Mutations in a minibinder modelled against lumazine synthase

The target was a bacterial (Pseudomonadota) 6,7-dimethyl-8-ribityllumazine synthase, an enzyme of riboflavin biosynthesis. Its site lay along two helices and the loop following the first, where nonpolar and polar side chains sat close together. All structures and outcomes here were computed, and none was measured.

Target sequence: MKKKILIISSSFYKDLEKNLLTSALKEIDKKLFDVNHFSVSGAYEIPQLLNILLKDKKYAFCIALGCIIKGETPHFDIISQSVSDKLLEISIKYNVPVSNGILNCNNFKQAEVRSDPKLKNKGGEAVLAALSVYNSIYKLK

Starting binder, 67 residues: DDEREAIRQRLLRRARAYFEFIRQIMREDPEEGRKLFAQTAAHFVQDAREYGFSPAEIEEMLREILQ

Backbone model:
């Protein structure tokens, strides 16, 4: 029986979301995992939906994907820190790995490089980080 | 050169994470675990060859993964 993975992505920057999602999916072995993917309109909504889903669904680990770009996102610093803090809080609340693949970038070019599966592959790195935490938790049992 | 090393490290990190996950499966279902291990090893070797790593380089990477 396959373990389930949750991916929640922000569509605020659609091309960047596509890059991050492609990057993440390339690192997931579909013989081992089933992927549930949800898209929300902005990074701020990711923790909200994550909390709702985790109330009655179980996942091996969860991945948040998105971009917040300084100068294009009002209140960049506040939104970036608030989302990051809430993802960690939810991970602790539900005892499930939640990997923060939301890129906080100074400009669009930086986001393109970081999200690109052929370059920095940050979506893929988020998956591998979550799997690594999952493996560590299992070893404690 | 730096790109090649980055690819090498990505392949190693991915392989390590999946082999550790498969060890968990092997404890519960040894036959399925062995099958998945063989498939994962084959995919690693194929990916490394496609990126241009030599047989000697692939052997070294496998040694690093398994220890």
């Amino acid at each position: 029986m396959k373990k389930k993975i949750l991916i929640i992505s922000s569509s605020f920057y659609k091309d960047l979301e596509k890059n991050l999602l492609t990057s993440a999916l390339k690192e997931i072995d579909k013989k081992l995992f089933d992927v549930n993917h949800f898209s929300v309109s902005g990074a701020y909504e990711i923790p909200q939906l994550l909390n709702i889903l985790l109330k009655d669904k179980k996942y091996a680990f969860c991945i948040a994907l998105g971009c917040i770009i300084k100068g294009e996102t009002p209140h960049f610093d506040i939104i970036s820190q608030s989302v990051s803090d809430k993802l960690l809080e939810i991970s602790i609340k539900y005892n499930v790995p939640v990997s923060n693949g939301i890129l906080n970038c100074n400009n669009f070019k930086q986001a393109e490089v970081r999200s690109d599966p052929k370059l920095k592959n940050k979506g893929g790195e988020a998956v591998l980080a979550a799997l690594s935490v999952y493996n560590s938790i299992y070893k404690l049992k | 050169d730096d790109e090649r090393e980055a690819i090498r490290q990505r392949l190693l990190r991915r392989a390590r994470a999946y082999f550790e996950f498969i060890r968990q499966i092997m404890r519960e279902d040894p036959e399925e675990g062995r099958k998945l291990f063989a498939q994962t090893a084959a995919h690693f070797v194929q990916d490394a060859r496609e990126y241009g790593f030599s047989p000697a380089e692939i052997e070294e990477m496998l040694r690093e993964i398994l220890q």

The binder made contact mainly through its first helix. Each candidate was made from the best design so far and compared with it. Mutations always refer to the binder.

Candidate 1 carried R10Y, R14N, Y18L and Q24T, and its predicted binding was much weaker. No reliable complex emerged. Binder R14 had formed a salt bridge with target E27, while binder Y18 had hydrogen-bonded to the backbone of target E27 and D29. Asparagine lacks the charge and leucine the hydroxyl, though neither loss was tested alone.

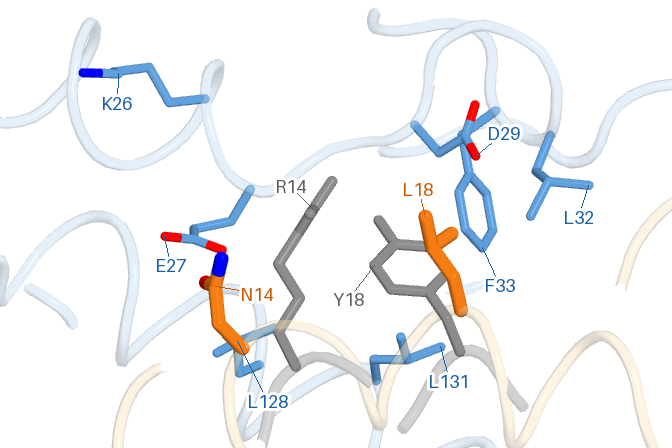
Y18L and R14N overlaid on the earlier pose near target E27, D29 and L32, with old side chains gray, new ones orange and target residues blue. Throughout, dashed lines are the polar contacts of just the one model drawn; the text counts only contacts that most of the models share.

Candidate 2, with R13M, A17S, Y18W and Q24L, was strongly disfavored by the calculation. Its position on the target was uncertain. Tryptophan may have fitted poorly where binder Y18 lay against target L32, F33 and L131, and leucine could not reproduce the hydrogen bond from binder Q24 to target N135.

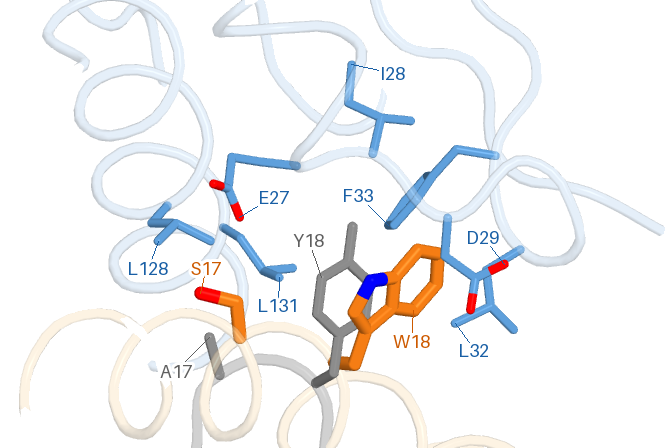
Y18W and A17S overlaid on the earlier pose near target L32, F33 and L131.

In candidate 3, R10E, R14L and I25Q were predicted to impair binding severely. No dependable placement was found. Removing two arginines and adding an acid near target E27 plausibly replaced attraction with repulsion.

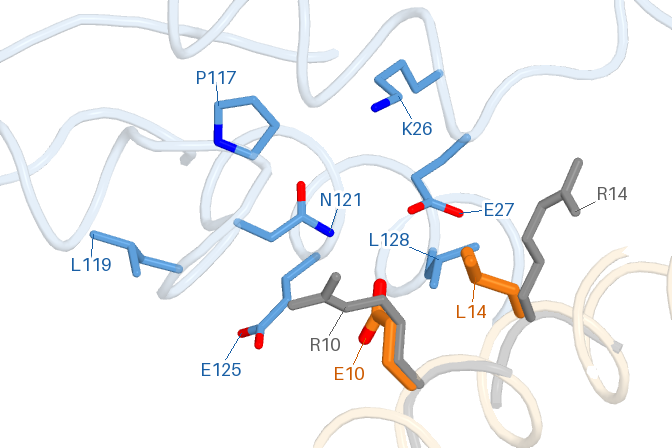
R14L and R10E overlaid on the earlier pose near target E27, N121 and L128.

Candidate 4 combined R10H, R13I, R14K and Q24Y and was far inferior by the score, again without a reliable pose. Lysine preserved the charge at position 14, but that was insufficient in this combination. Binder R13 and R14 had both rested on target L128, so altered packing may have contributed.

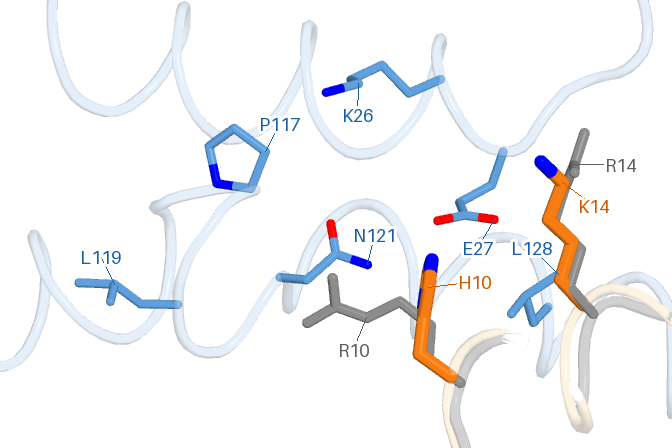
R14K and R10H overlaid on the earlier pose near target E27, N121 and L128.

Candidate 5, A17L alone, was predicted to improve binding and became the best design so far. Alanine had touched target L131, whereas leucine also reached target L128 and S132, keeping the backbone hydrogen bond to target N135. The larger side chain probably filled spare room against the helix. Binder R14 also settled against target E27.

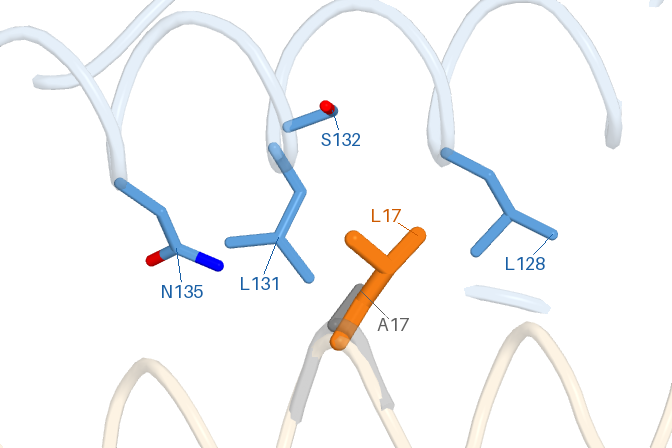
A17L beside target L128, L131, S132 and N135.

For candidate 6, R13D, predicted binding was far weaker, and the complex could not be modelled with confidence. The arginine had lain against target L128. Aspartate probably lacked the reach for this contact, and it brought negative charge near target E125.

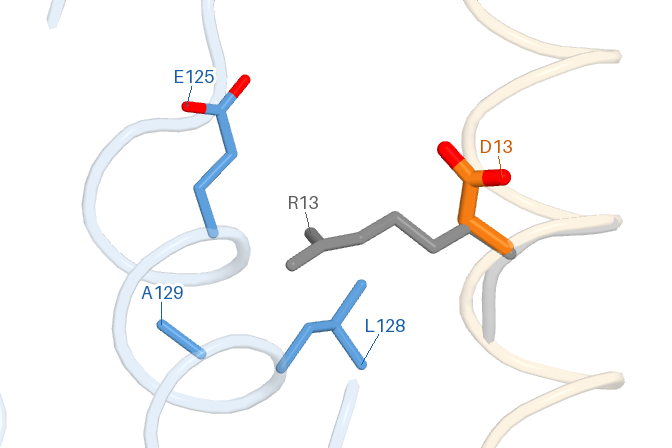
R13D overlaid on the earlier pose near target E125, L128 and A129.

Candidate 7 introduced R10E, L17Y, F21V and Y51M and was heavily disfavored by the calculation. No trustworthy pose remained. Tyrosine may have crowded the space that leucine filled, while valine offered less surface than binder F21 had presented to target L32, F33, L131 and Y134.

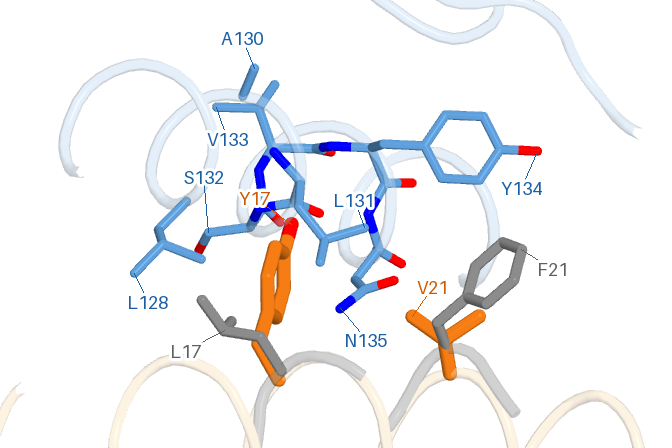
L17Y and F21V overlaid on the earlier pose near target L128, L131 and Y134.

Candidate 8, with F21Y and Q24N, was superior by the score, and both mutations were kept. The ring at position 21 still met target L32, F33 and Y134 but exchanged L131 for Y138. The shorter amide at position 24 stayed against target Y138 and added a hydrogen bond to the target N135 backbone. Binder E28 also reached target Y138, suggesting that the pair closed up this end of the interface.

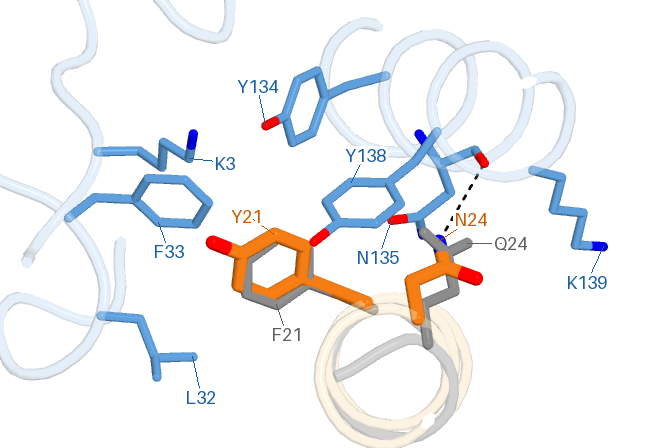
F21Y and Q24N beside target F33, Y134, N135 and Y138.

In candidate 9, R10E, E20M and Y51V were predicted to impair binding greatly, leaving no credible pose. In the best design so far, binder R10 had paired with target E27 and binder E20 with target K139. Reversing one charge and removing the other would eliminate both salt bridges.

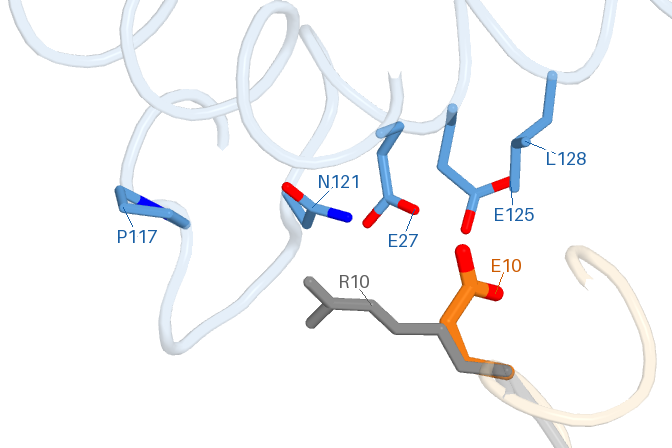
R10E overlaid on the earlier pose near target E27, P117 and N121.

Candidate 10, A6M with D47S, left predicted binding about the same and was not adopted. Methionine only grazed target K118 and L119, and position 47 made no lasting contact. Binder R10 traded its salt bridge with target E27 for a hydrogen bond to the target L119 backbone.

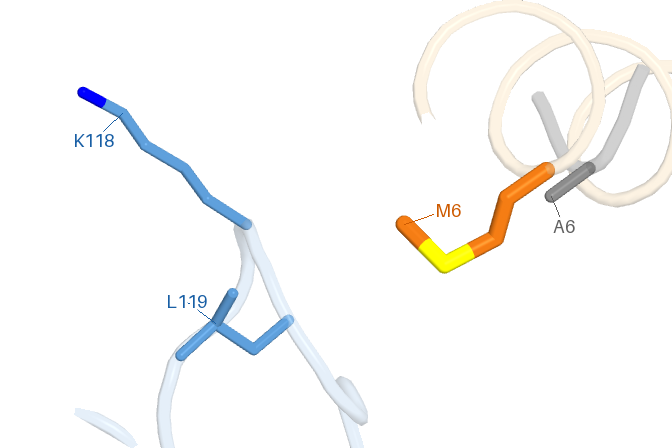
A6M beside target K118 and L119.

With R14Y, L17I, I25E and R27K, candidate 11 was markedly inferior by the score. Its placement was unreliable. Tyrosine could not supply the charge that binder R14 had offered target E27, and isoleucine, branching nearer the backbone, may have fitted target L128 and L131 less well than leucine.

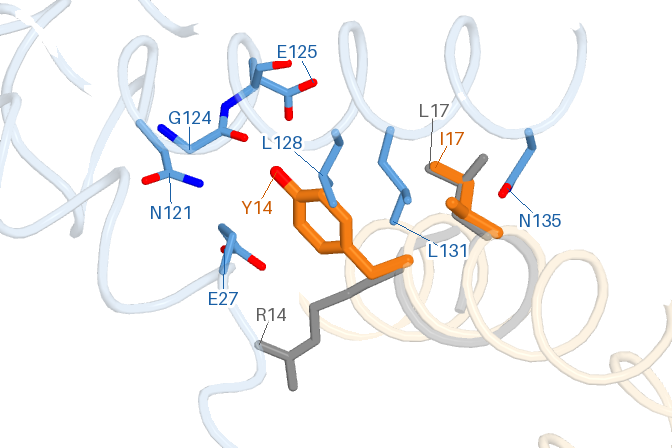
L17I and R14Y overlaid on the earlier pose near target E27, L128 and L131.

Candidate 12, A42E, was essentially level by the score and was set aside. Neither side chain made steady contact with the target. Binder N24 lost its hydrogen bond to the target N135 backbone at no evident cost.

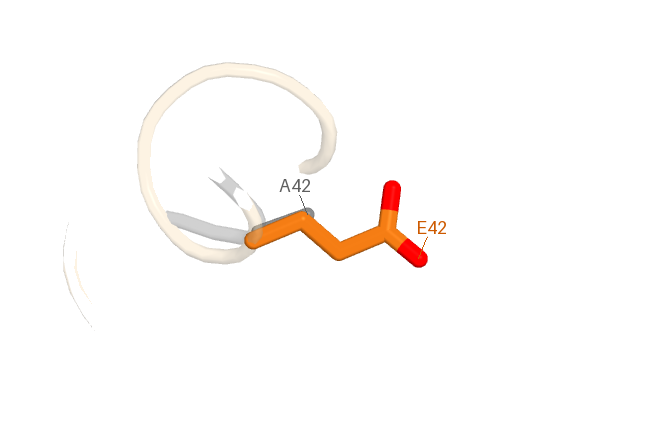
A42E, with no target residue close enough to be drawn.

Candidate 13 carried R4K, L36A, T40S and H43T, and its predicted binding was stronger, so all four were retained. On the second helix, alanine largely gave up the contact of binder L36 with target L32, positions 40 and 43 remained marginal, and binder Q39 came against target K31. Smaller side chains may have let this helix sit closer, although the contacts did not clearly explain the gain.

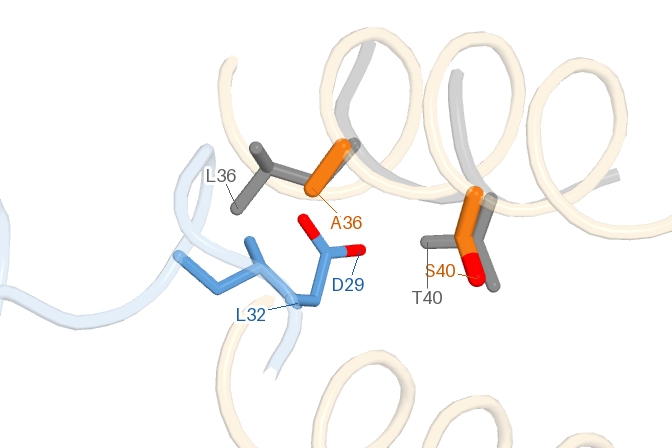
L36A and T40S beside target D29 and L32.

Candidate 14, with I25V, R27E and A42E, was favored by the calculation and became the best design so far. Valine, like the isoleucine before it, just brushed target Y138. The new binder glutamates at 27 and 42 lay at the fringe near target K139 and K31, respectively, perhaps improving charge complementarity. The backbone of binder Y21 gained a hydrogen bond to target N135.

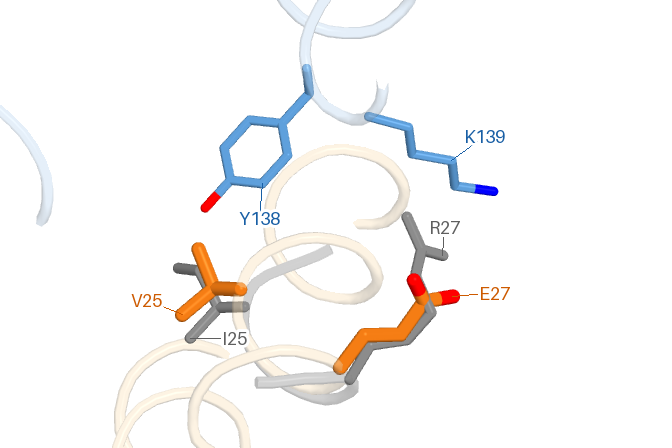
I25V and R27E beside target Y138 and K139.

In candidate 15, E28A was predicted to impair binding. The glutamate had both lain against target Y138 and hydrogen-bonded to it, whereas alanine scarcely reached it. The backbone bond from binder Y21 to target N135 also disappeared, suggesting that E28 helped secure this end of the helix.

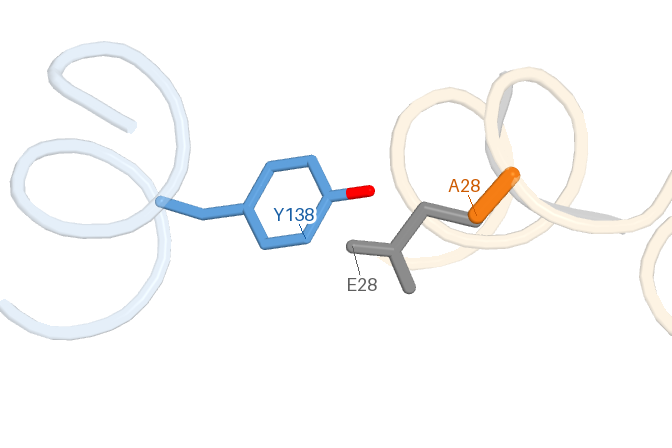
E28A beside target Y138.

Candidate 16, R10H with Y21F, was far inferior by the score. Histidine exchanged the arginine's contacts with target P117 and N121 for a hydrogen bond to target E27. Phenylalanine kept target L32, F33 and Y134 and gained K3, but lost Y138 and the backbone bond to N135. Those losses may have mattered, though phenylalanine had been tolerated earlier and neither mutation was isolated.

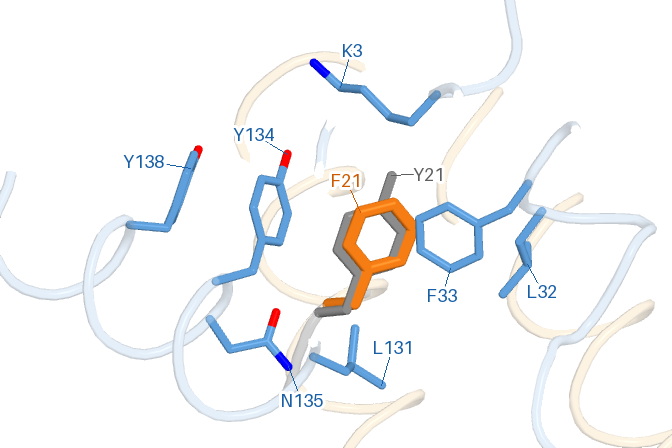
Y21F beside target K3, F33, Y134 and Y138.

For candidate 17, with L17M, E20D, N24R and E27P, predicted binding was much weaker. Methionine lost target S132, the shorter aspartate hardly reached target N135, and arginine placed a positive charge beside target K139. Proline may also have distorted the helix. Binder R13 left target L128 and binder E28 lost its hydrogen bond to target Y138, despite new packing by binder V25 and M26.

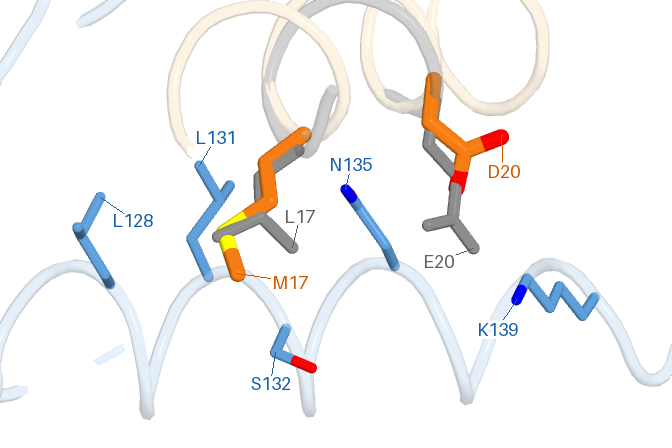
L17M and E20D beside target L128, S132, N135 and K139.

Candidate 18 introduced D1N, R10N, Q39A and P55D, which together were predicted to improve binding and were kept. Asparagine at position 10 hydrogen-bonded to target E27, giving up the arginine's contacts with target P117 and N121. Alanine still touched target K31, and positions 1 and 55 stayed clear of the target. Histidine had also bonded to target E27 in a disfavored candidate, so that bond alone need not explain the gain.

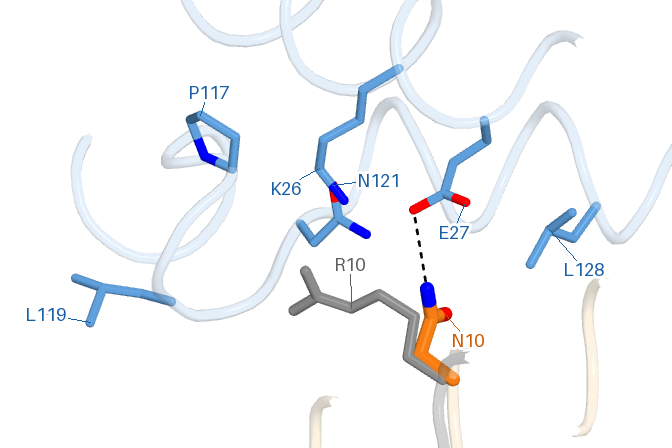
R10N beside target E27, P117 and N121.

Candidate 18 was the best design overall, with a confidently modelled interface and predicted binding far stronger than at the start.

Final binder: NDEKEAIRQNLLRRARLYFEYIRNVMEEDPEEGRKAFAASAETFVQDAREYGFSDAEIEEMLREILQ

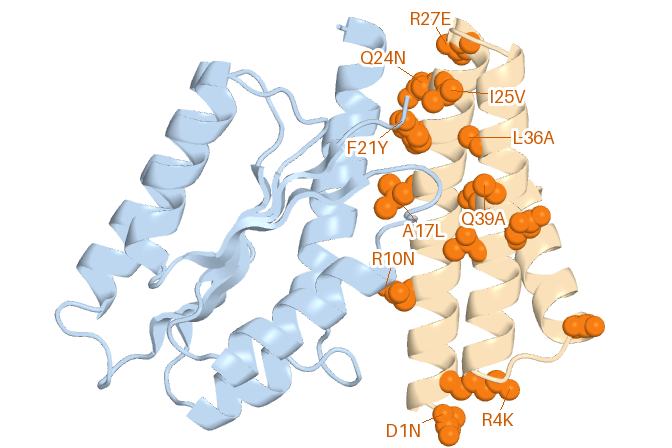
The final complex, with the target pale blue, the binder pale orange and side chains that differ from the start as orange spheres.

The predictions favored a first helix with a nonpolar center and polar flanks. Single mutations gave the clearest evidence, supporting leucine at binder position 17 against target L128, L131 and S132, arginine at 13 over target L128, and glutamate at 28 bonded to target Y138. Combined mutations suggested keeping binder R14 for target E27, and tyrosines at 18 and 21 around target L32 and F33. Neutral amides at 10 and 24, small side chains at 36 and 39, and glutamates near target K31 and K139 accompanied the favored designs.

The calculation disfavored aspartate at binder position 13 and alanine at 28. It also disfavored every combination that replaced binder R14, L17 or Y18, put glutamate at 10, or placed arginine at 24 with proline at 27, although those candidates could not assign the cost to one residue.